# Designing a minibinder against the acetylase RimI

A phenylalanine stands out on this surface of the target, a nonpolar ring on a helix with arginines close by. The target is ribosomal protein S18 acetylase RimI from Hyphomicrobiales, and the binder is a helical minibinder of 68 residues.

Target sequence: MSSLDIREARAEDLEAIIRLHEEDELGSHGDTWTPETKPAYEAAFAAIARSPENVLFVAVDGGEVIGTFQLTFIPNLTGRGALRVKVESVKVKAARRSGGIGAKMMAFAEDYARTRGAAMLELTSNKTRKAAHRFYERLGFSQSHEGFKKKF

Starting binder: STQEIIRRGLDPLEGLDRLSREERIDRIEMFYRFFLDNGVSEEEARSIMRDAGDFFGLPELFEEAMAR

This is the structural model for those sequences.
């Protein structure tokens, strides 16, 4: 039986989740857990928890949060109302990255979405991570579109 | 489908980072053999294993497992 427990995040997980983000990307989003930043993360978590279209997950091993991701359910008119689900904010603790945890989280996300009637699971990946792109293709993803971001 | 075979085969690789080198190779070999046992050609199975090795950050270990 797997020791990895993937479950919905709770308020007590919030610090661990933010520290995973802080660890992984130096300065790119500026995430950090301090008394000054804490209220913003708490407010965002509450907004996610109230949203029927958003679910935040953690992967827990031996009581330690070692991974996280968020699913966004996107109702859509096209495809005769085909439900789309997007996986975002995927992080695995740096010390645990060669252990297949990311792949396990993606398998969970697919099963979770399909059980809820999703027609499609989508994600974005940093364009520099070529090995990840090839493996996602092996798992059935198609790199069919380009993404554009504009900060304000 | 090959996609489903890959998904099903990933369970034994959970926690690979916590295993000894020899245990890692044994688990990776099980993953490779799973493809062969499910009708994936040796050529395609090796190609999948190379992509997986790059993804896990363990390309040399995956090559070693295939050589056994």
């Amino acid at each position: 039986m797997s020791s990895l427990d993937i479950r919905e995040a709770r308020a007590e997980d919030l610090e661990a989740i933010i520290r995973l983000h802080e660890e992984d990307e130096l300065g790119s989003h500026g995430d950090t857990w301090t008394p000054e930043t804490k209220p913003a993360y708490e407010a965002a978590f509450a907004a996610i928890a109230r949203s029927p279209e958003n679910v935040l997950f953690v992967a827990v091993d031996g009581g330690e949060v070692i991974g996280t991701f968020q699913l966004t359910f996107i109702p859509n008119l096209t495809g005769r109302g085909a439900l789309r689900v997007k996986v975002e904010s995927v992080k695995v603790k740096a010390a645990r990255r060669s252990g297949g945890i990311g792949a396990k989280m993606m398998a969970f996300a697919e099963d979770y979405a399909r059980t809820r009637g999703a027609a499609m699971l989508e994600l974005t990946s940093n364009k520099t991570r070529k090995a990840a792109h090839r493996f996602y293709e092996r798992l059935g993803f198609s790199q069919s579109h380009e993404g554009f971001k504009k900060k304000f | 489908s090959t996609q489903e075979i890959i998904r099903r085969g990933l369970d034994p690789l959970e926690g690979l980072d916590r295993l000894s080198r020899e245990e890692r190779i044994d688990r990776i070999e099980m993953f490779y053999r799973f493809f062969l046992d499910n009708g994936v050609s040796e050529e395609e199975a090796r190609s999948i294993m190379r992509d997986a090795g790059d993804f896990f950050g363990l390309p040399e270990l995956f090559e070693e497992a295939m050589a056994r």

All structures and outcomes here are computed, not measured, and real binding may differ. Each trial makes substitutions in the best design so far, beginning with the starting binder.

## The binder's loop and flanking helices

Problem 1. What would you expect from Arg18→Glu/Phe34→His?

Solution. Expect weaker binding, so the starting design stays. In the binder's loop, Arg18 forms a salt bridge with target Asp61 while lying against the like-charged target Arg96. Binder Phe34, in helix 2, has no lasting target contact. The variant cannot be placed reliably, so contacts do not explain the loss.

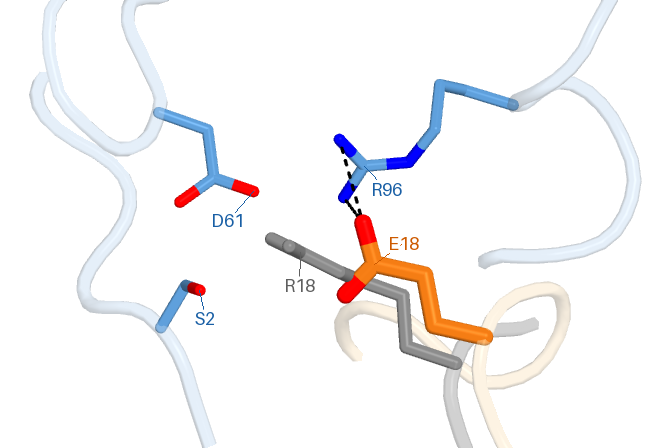
Arg18→Glu near target Ser2, Asp61 and Arg96, with the old side chain gray, the new one orange and target residues blue. Here and below, any dashes link polar atoms that lie close in one sampled model; the discussion ignores those that don't recur across predictions.

Problem 2. Does Glu4→Trp/Leu58→Phe strengthen or weaken the complex?

Solution. It is predicted to weaken it greatly and is discarded. Binder Glu4 pairs with target Arg114, and binder Leu58 rests on target Ser98. No dependable pose emerges afterward. Losing the salt bridge or adding bulky rings could be responsible.

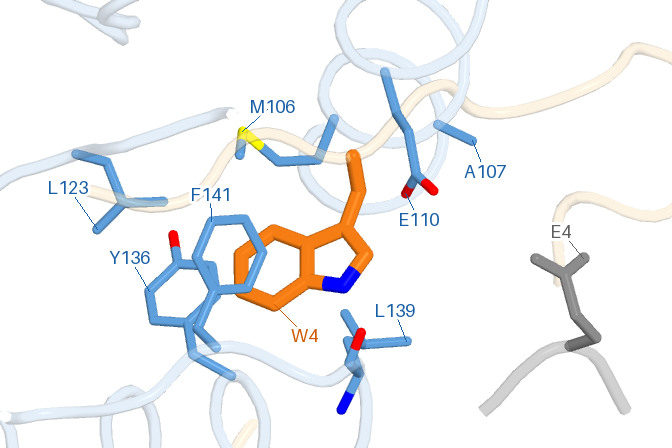
Glu4→Trp, overlaid on the earlier design's pose, with target residues including Ala107, Glu110 and Leu139.

Problem 3. Is Arg7→Tyr good or bad news for binding?

Solution. Very bad news: predicted binding falls sharply, and arginine stays. From binder helix 1, Arg7 forms salt bridges with target Glu110 and Asp111, whereas the tyrosine variant has no clear placement. This lone substitution suggests that the acidic patch needs a positive partner.

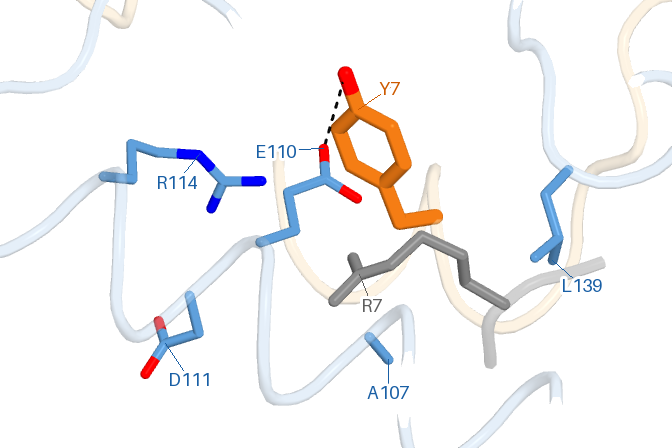
Arg7→Tyr with target residues including Glu110, Asp111 and Arg114.

Problem 4. What should happen with Gln3→Asn/Asp51→Thr?

Solution. Expect weaker binding; neither substitution is kept. Binder Asn3 touches target Leu139 and Gly140 as glutamine does. Binder Thr51 lies against target Arg134, Phe135 and Arg138 but lacks aspartate's salt bridges to those arginines. The missing charge is a plausible cause, though this trial does not isolate it.

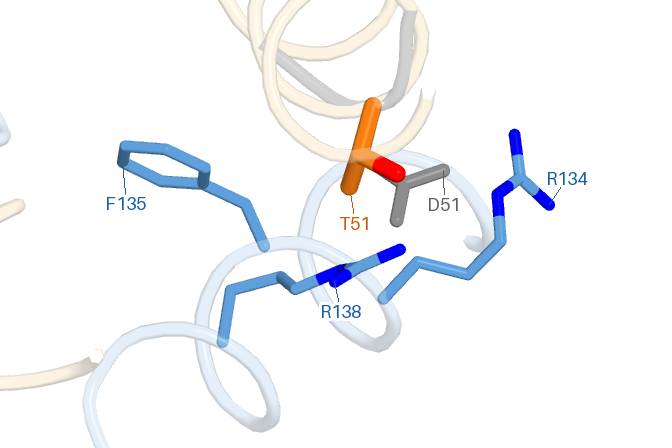
Asp51→Thr beside target Arg134, Phe135 and Arg138.

Problem 5. Does Glu14→Val/Arg18→Glu strengthen or weaken the complex?

Solution. It is predicted to strengthen it, and both substitutions carry forward. Binder Val14 gives up a hydrogen bond to target Ser2 and a salt bridge to target Lys104, yet still touches both, along with target Leu4. Binder Glu18 now pairs with target Arg96, at the price of sitting near target Asp61. Since Glu18 also appears in the unfavorable first trial, its value may depend on the accompanying substitution.

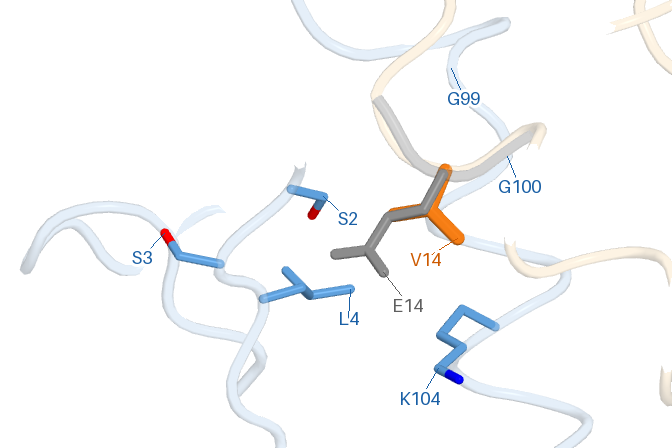
Glu14→Val with target residues including Ser2, Leu4 and Lys104.

Problem 6. Is Arg7→Thr/Leu13→Ala good or bad news?

Solution. Bad news: computed binding suffers greatly, and the pair is dropped. Binder Arg7 bridges to target Glu110 and Asp111, while binder Leu13 only grazes target Gly99 and Gly100. The variant's position is uncertain. Threonine, like tyrosine, removes the positive charge, although Ala13 may contribute.

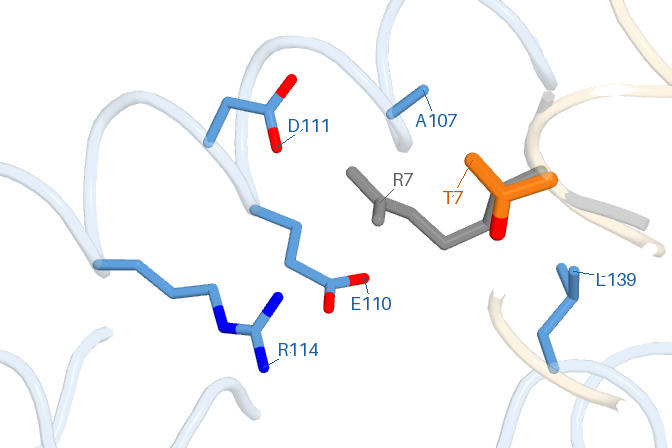
Arg7→Thr, overlaid on the earlier design's pose, near target Glu110, Asp111 and Arg114.

## In and around the contact face

Problem 7. What would you expect from Pro12→Ile/Asp37→Ala?

Solution. Expect stronger binding; this becomes the best design so far. Neither binder position holds a target contact before or after, so contacts offer no explanation. Replacing proline, which lacks a backbone amide hydrogen, might steady helix 1, and alanine might suit helix 2.

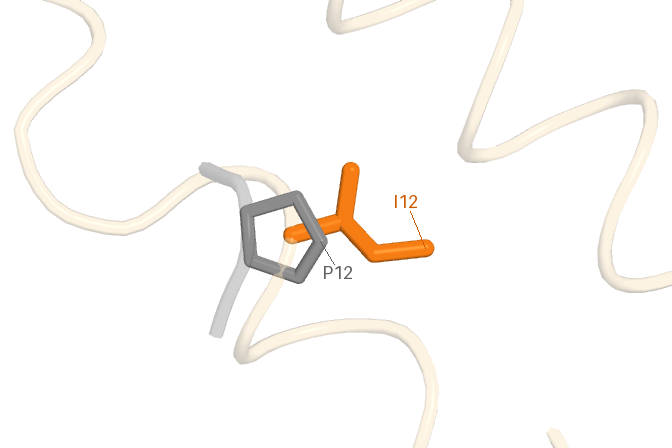
Pro12→Ile, with no target residue near enough to draw.

Problem 8. Does Asp11→Glu/Gly15→Tyr strengthen or weaken the complex?

Solution. It weakens the modelled complex and is set aside. Binder Glu11 retains the salt bridge to target Lys104. Binder Tyr15 reaches target Ser2, Asp61 and the Leu4 backbone, but loses glycine's backbone hydrogen bond to target Gly99.

Other contacts shift too: binder Leu13 and Val14 gain backbone bonds to target Gly100, while binder Phe56 loses its hold on target Ser98. The new contacts apparently fail to repay this rearrangement.

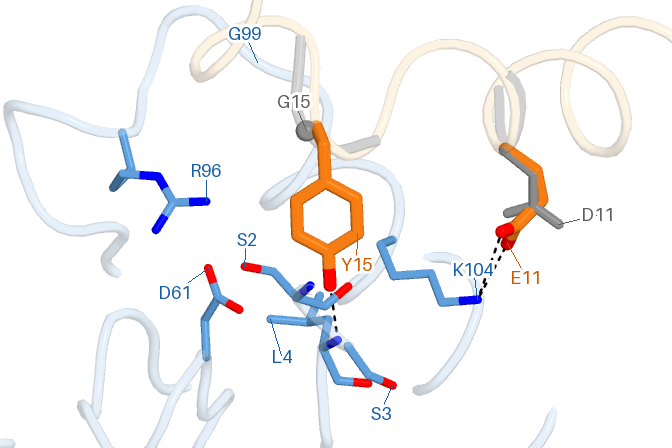
Asp11→Glu/Gly15→Tyr with target residues including Ser2, Leu4, Asp61, Gly99 and Lys104.

Problem 9. What kind of news is Glu18→Trp/Phe55→Val for binding?

Solution. Very bad news, by prediction, so neither is kept. Beforehand, binder Glu18 pairs with target Arg96, and binder Phe55 covers target Ala132 and Phe135. Afterward there is no trustworthy pose. Tryptophan removes a charge and valine shortens a nonpolar surface; either could matter.

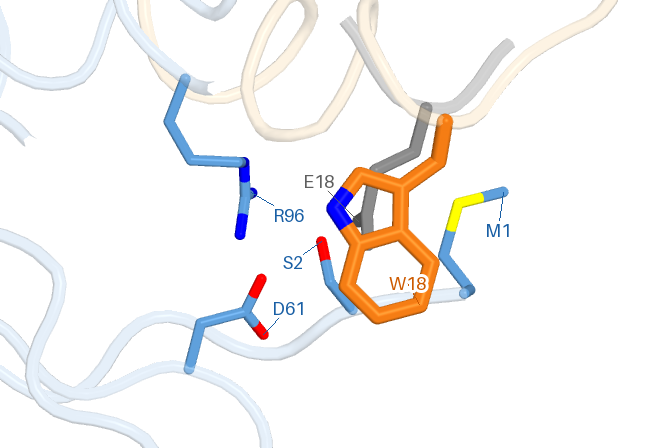
Glu18→Trp near target Met1, Ser2, Asp61 and Arg96.

Problem 10. What should follow from Phe34→His/Ala52→Leu?

Solution. Expect stronger binding, and both carry forward. Binder residue 34 still has no stable target contact. In binder helix 3, Leu52 meets target Phe135 as alanine does, while binder Ile6 and Leu10 lose touch with that ring. The larger side chain may cover it better, but His34 could share the credit.

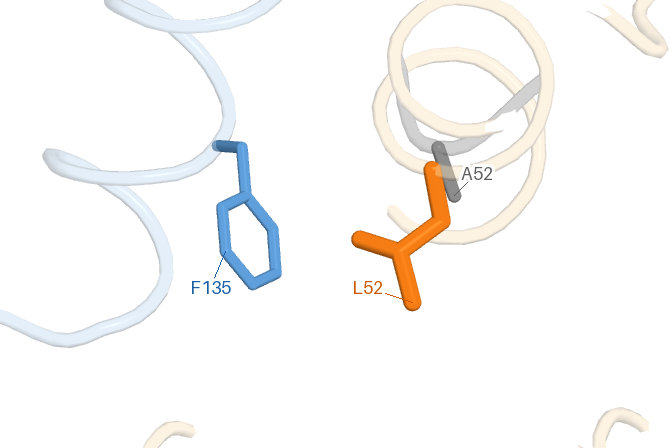
Ala52→Leu beside target Phe135.

Problem 11. Does Met30→Glu strengthen or weaken the complex?

Solution. It does neither: predicted binding is roughly unchanged, and methionine stays. Neither side chain at this binder helix 2 position engages the target consistently, which may explain why the charge is tolerated.

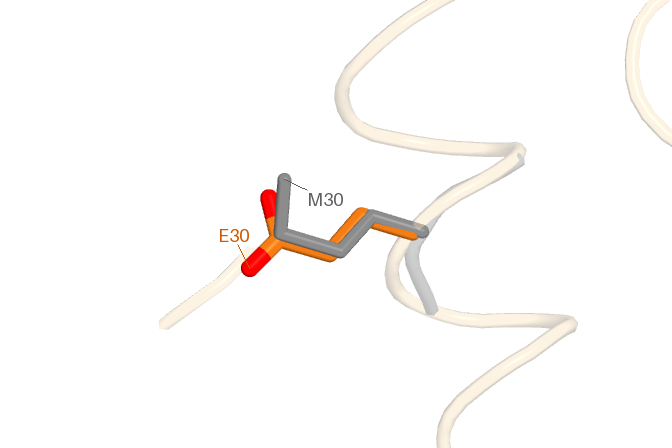
Met30→Glu, with no target residue within drawing range.

## The target's glycine loop and nearby arginines

Problem 12. Is Gly15→Ala/Leu58→Met good or bad news?

Solution. Bad news: predicted binding suffers, and both are dropped. Binder Ala15 keeps the backbone bond to target Gly99, and binder Met58 still touches target Ser98, but binder Phe56 no longer rests against that serine. As in trial 8, a side chain at position 15 may disturb the fit, though Met58 could also be responsible.

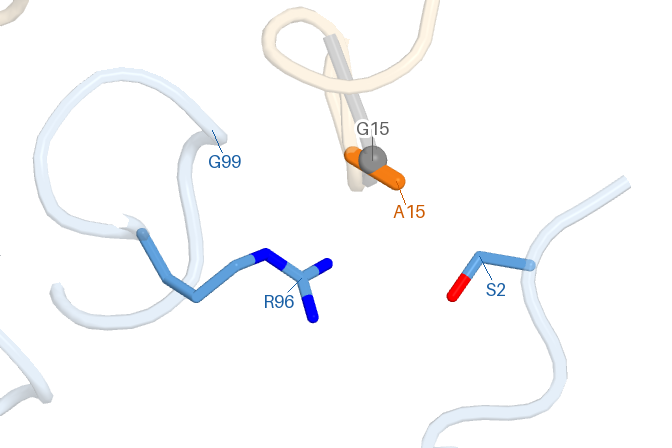
Gly15→Ala near target Ser2, Arg96 and Gly99.

Problem 13. What would you expect from Met30→Asp/Ile48→Leu?

Solution. Expect weaker binding, leaving the best design so far in place. Binder residue 48 lies against target Arg138 either way, and binder residue 30 gains no lasting contact. The contacts leave the loss unexplained; aspartate's poor fit to helices is one possibility.

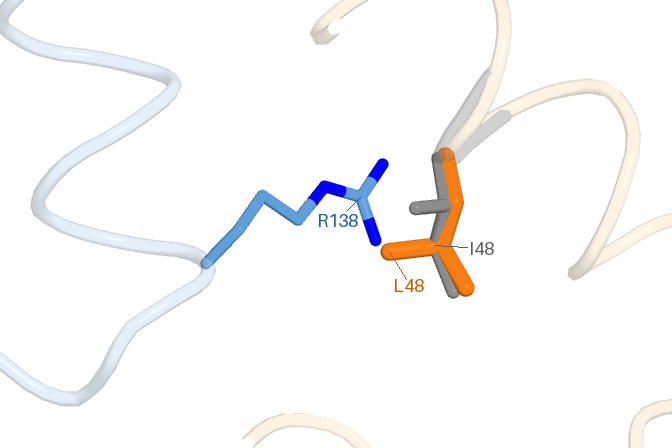
Ile48→Leu beside target Arg138.

Problem 14. Does Val14→Glu/Glu18→Arg strengthen or weaken the complex?

Solution. It is predicted to weaken it, so this reversal of trial 5 is rejected. Binder Glu14 hydrogen-bonds to target Ser2, Ser3 and Leu4 and pairs with target Lys104. Binder Arg18 regains its bridge to target Asp61 but again faces positive target Arg96. Meanwhile, binder Gly15 loses its backbone bond to target Gly99. Extra polar contacts may not help when they displace the loop.

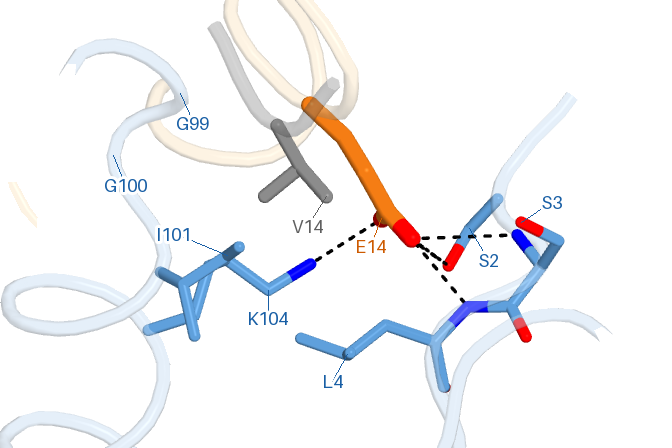
Val14→Glu with target residues including Ser2, Ser3, Leu4 and Lys104.

Problem 15. What kind of news is Asp17→Trp/Asp54→Trp?

Solution. Bad news: computed binding drops steeply, and both aspartates stay. Binder Asp17 pairs with target Arg96, and binder Asp54 with target Arg134. The variant finds no convincing pose, plausibly because large neutral rings replace small acids facing positive charges.

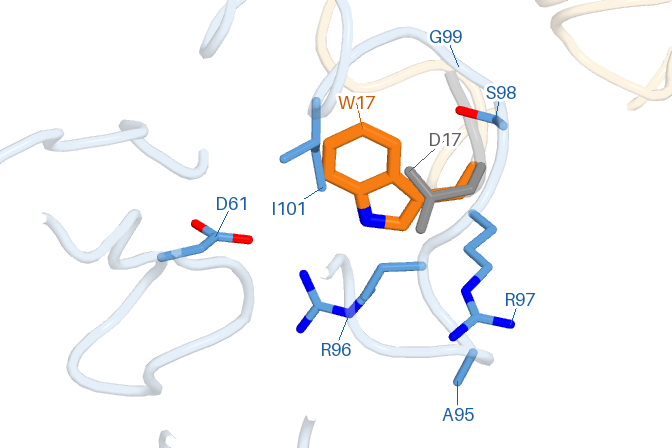
Asp17→Trp with target residues including Arg96, Ser98 and Gly99.

Problem 16. What should happen with Gly15→Asn/Phe56→Ser?

Solution. Expect much weaker binding; the pair is discarded. Binder Gly15 bonds to the backbone of target Gly99, while binder Phe56 lies over target Ser98 and Gly100 and makes a backbone hydrogen bond to that serine. The new arrangement is unresolved. Losing glycine's flexibility, the aromatic cover or both may be the cause.

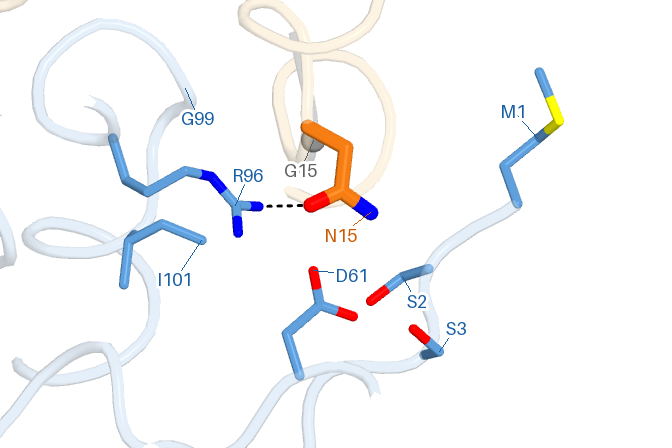
Gly15→Asn with target residues including Ser2, Arg96 and Gly99.

## The binder's second helix

Problem 17. Does Phe35→Leu strengthen or weaken the complex?

Solution. It is predicted to strengthen it, and leucine is kept. The gain belongs to this substitution alone, yet binder residue 35 has no persistent target contact in either form. Better packing within the binder is possible, but the contacts cannot establish it.

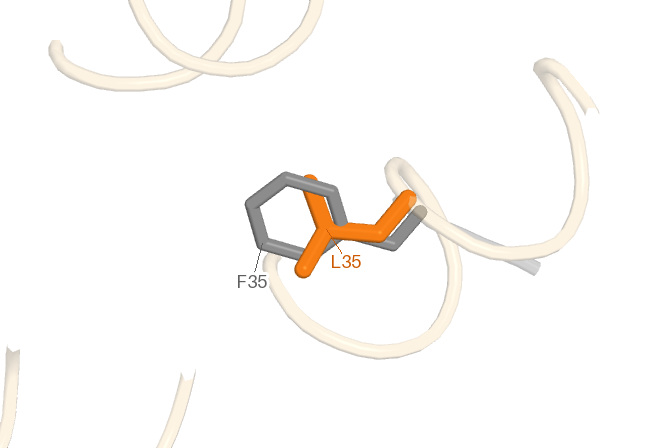
Phe35→Leu, with no target residue close enough to show.

## The whole interface

The design from trial 17 is the best overall, with a confidently modelled interface and far better predicted binding than the start. It carries Pro12→Ile/Glu14→Val/Arg18→Glu/Phe34→His/Phe35→Leu/Asp37→Ala/Ala52→Leu.

Final binder: STQEIIRRGLDILVGLDELSREERIDRIEMFYRHLLANGVSEEEARSIMRDLGDFFGLPELFEEAMAR

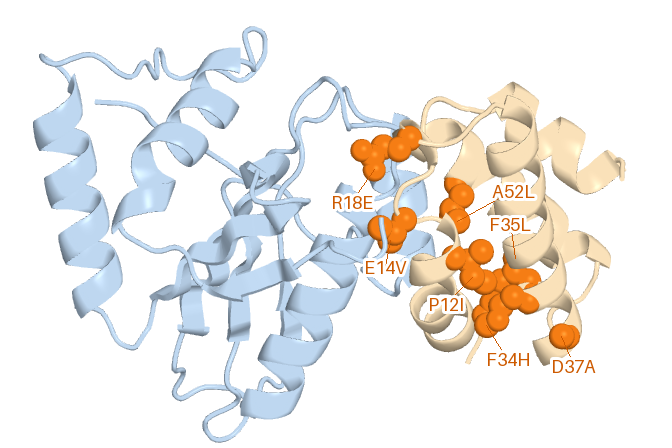
The final complex, with the target pale blue, the binder pale orange and side chains that differ from the start as orange spheres.

The predictions favor matched charges. The clearest case is binder Arg7 against target Glu110 and Asp111. Paired substitutions also support binder acids at 17 and 18 for target Arg96, at 51 and 54 for the target's Arg134 and Arg138 patch, and at 4 for target Arg114.

They also favor nonpolar cover: binder Leu52 and Phe55 on target Phe135, binder Val14 against target Lys104, and binder Phe56 and Leu58 along the target's glycine loop. There, binder Gly15 bonds to the backbone of target Gly99, and every variant replacing it fares worse, though always alongside another substitution.

The changes to avoid, by these predictions, are neutralizing the paired charges, crowding the binder's loop and shrinking the interface aromatics. Binder positions off the contact face, such as 35, also deserve attention, since they can improve predicted binding without a steady contact of their own.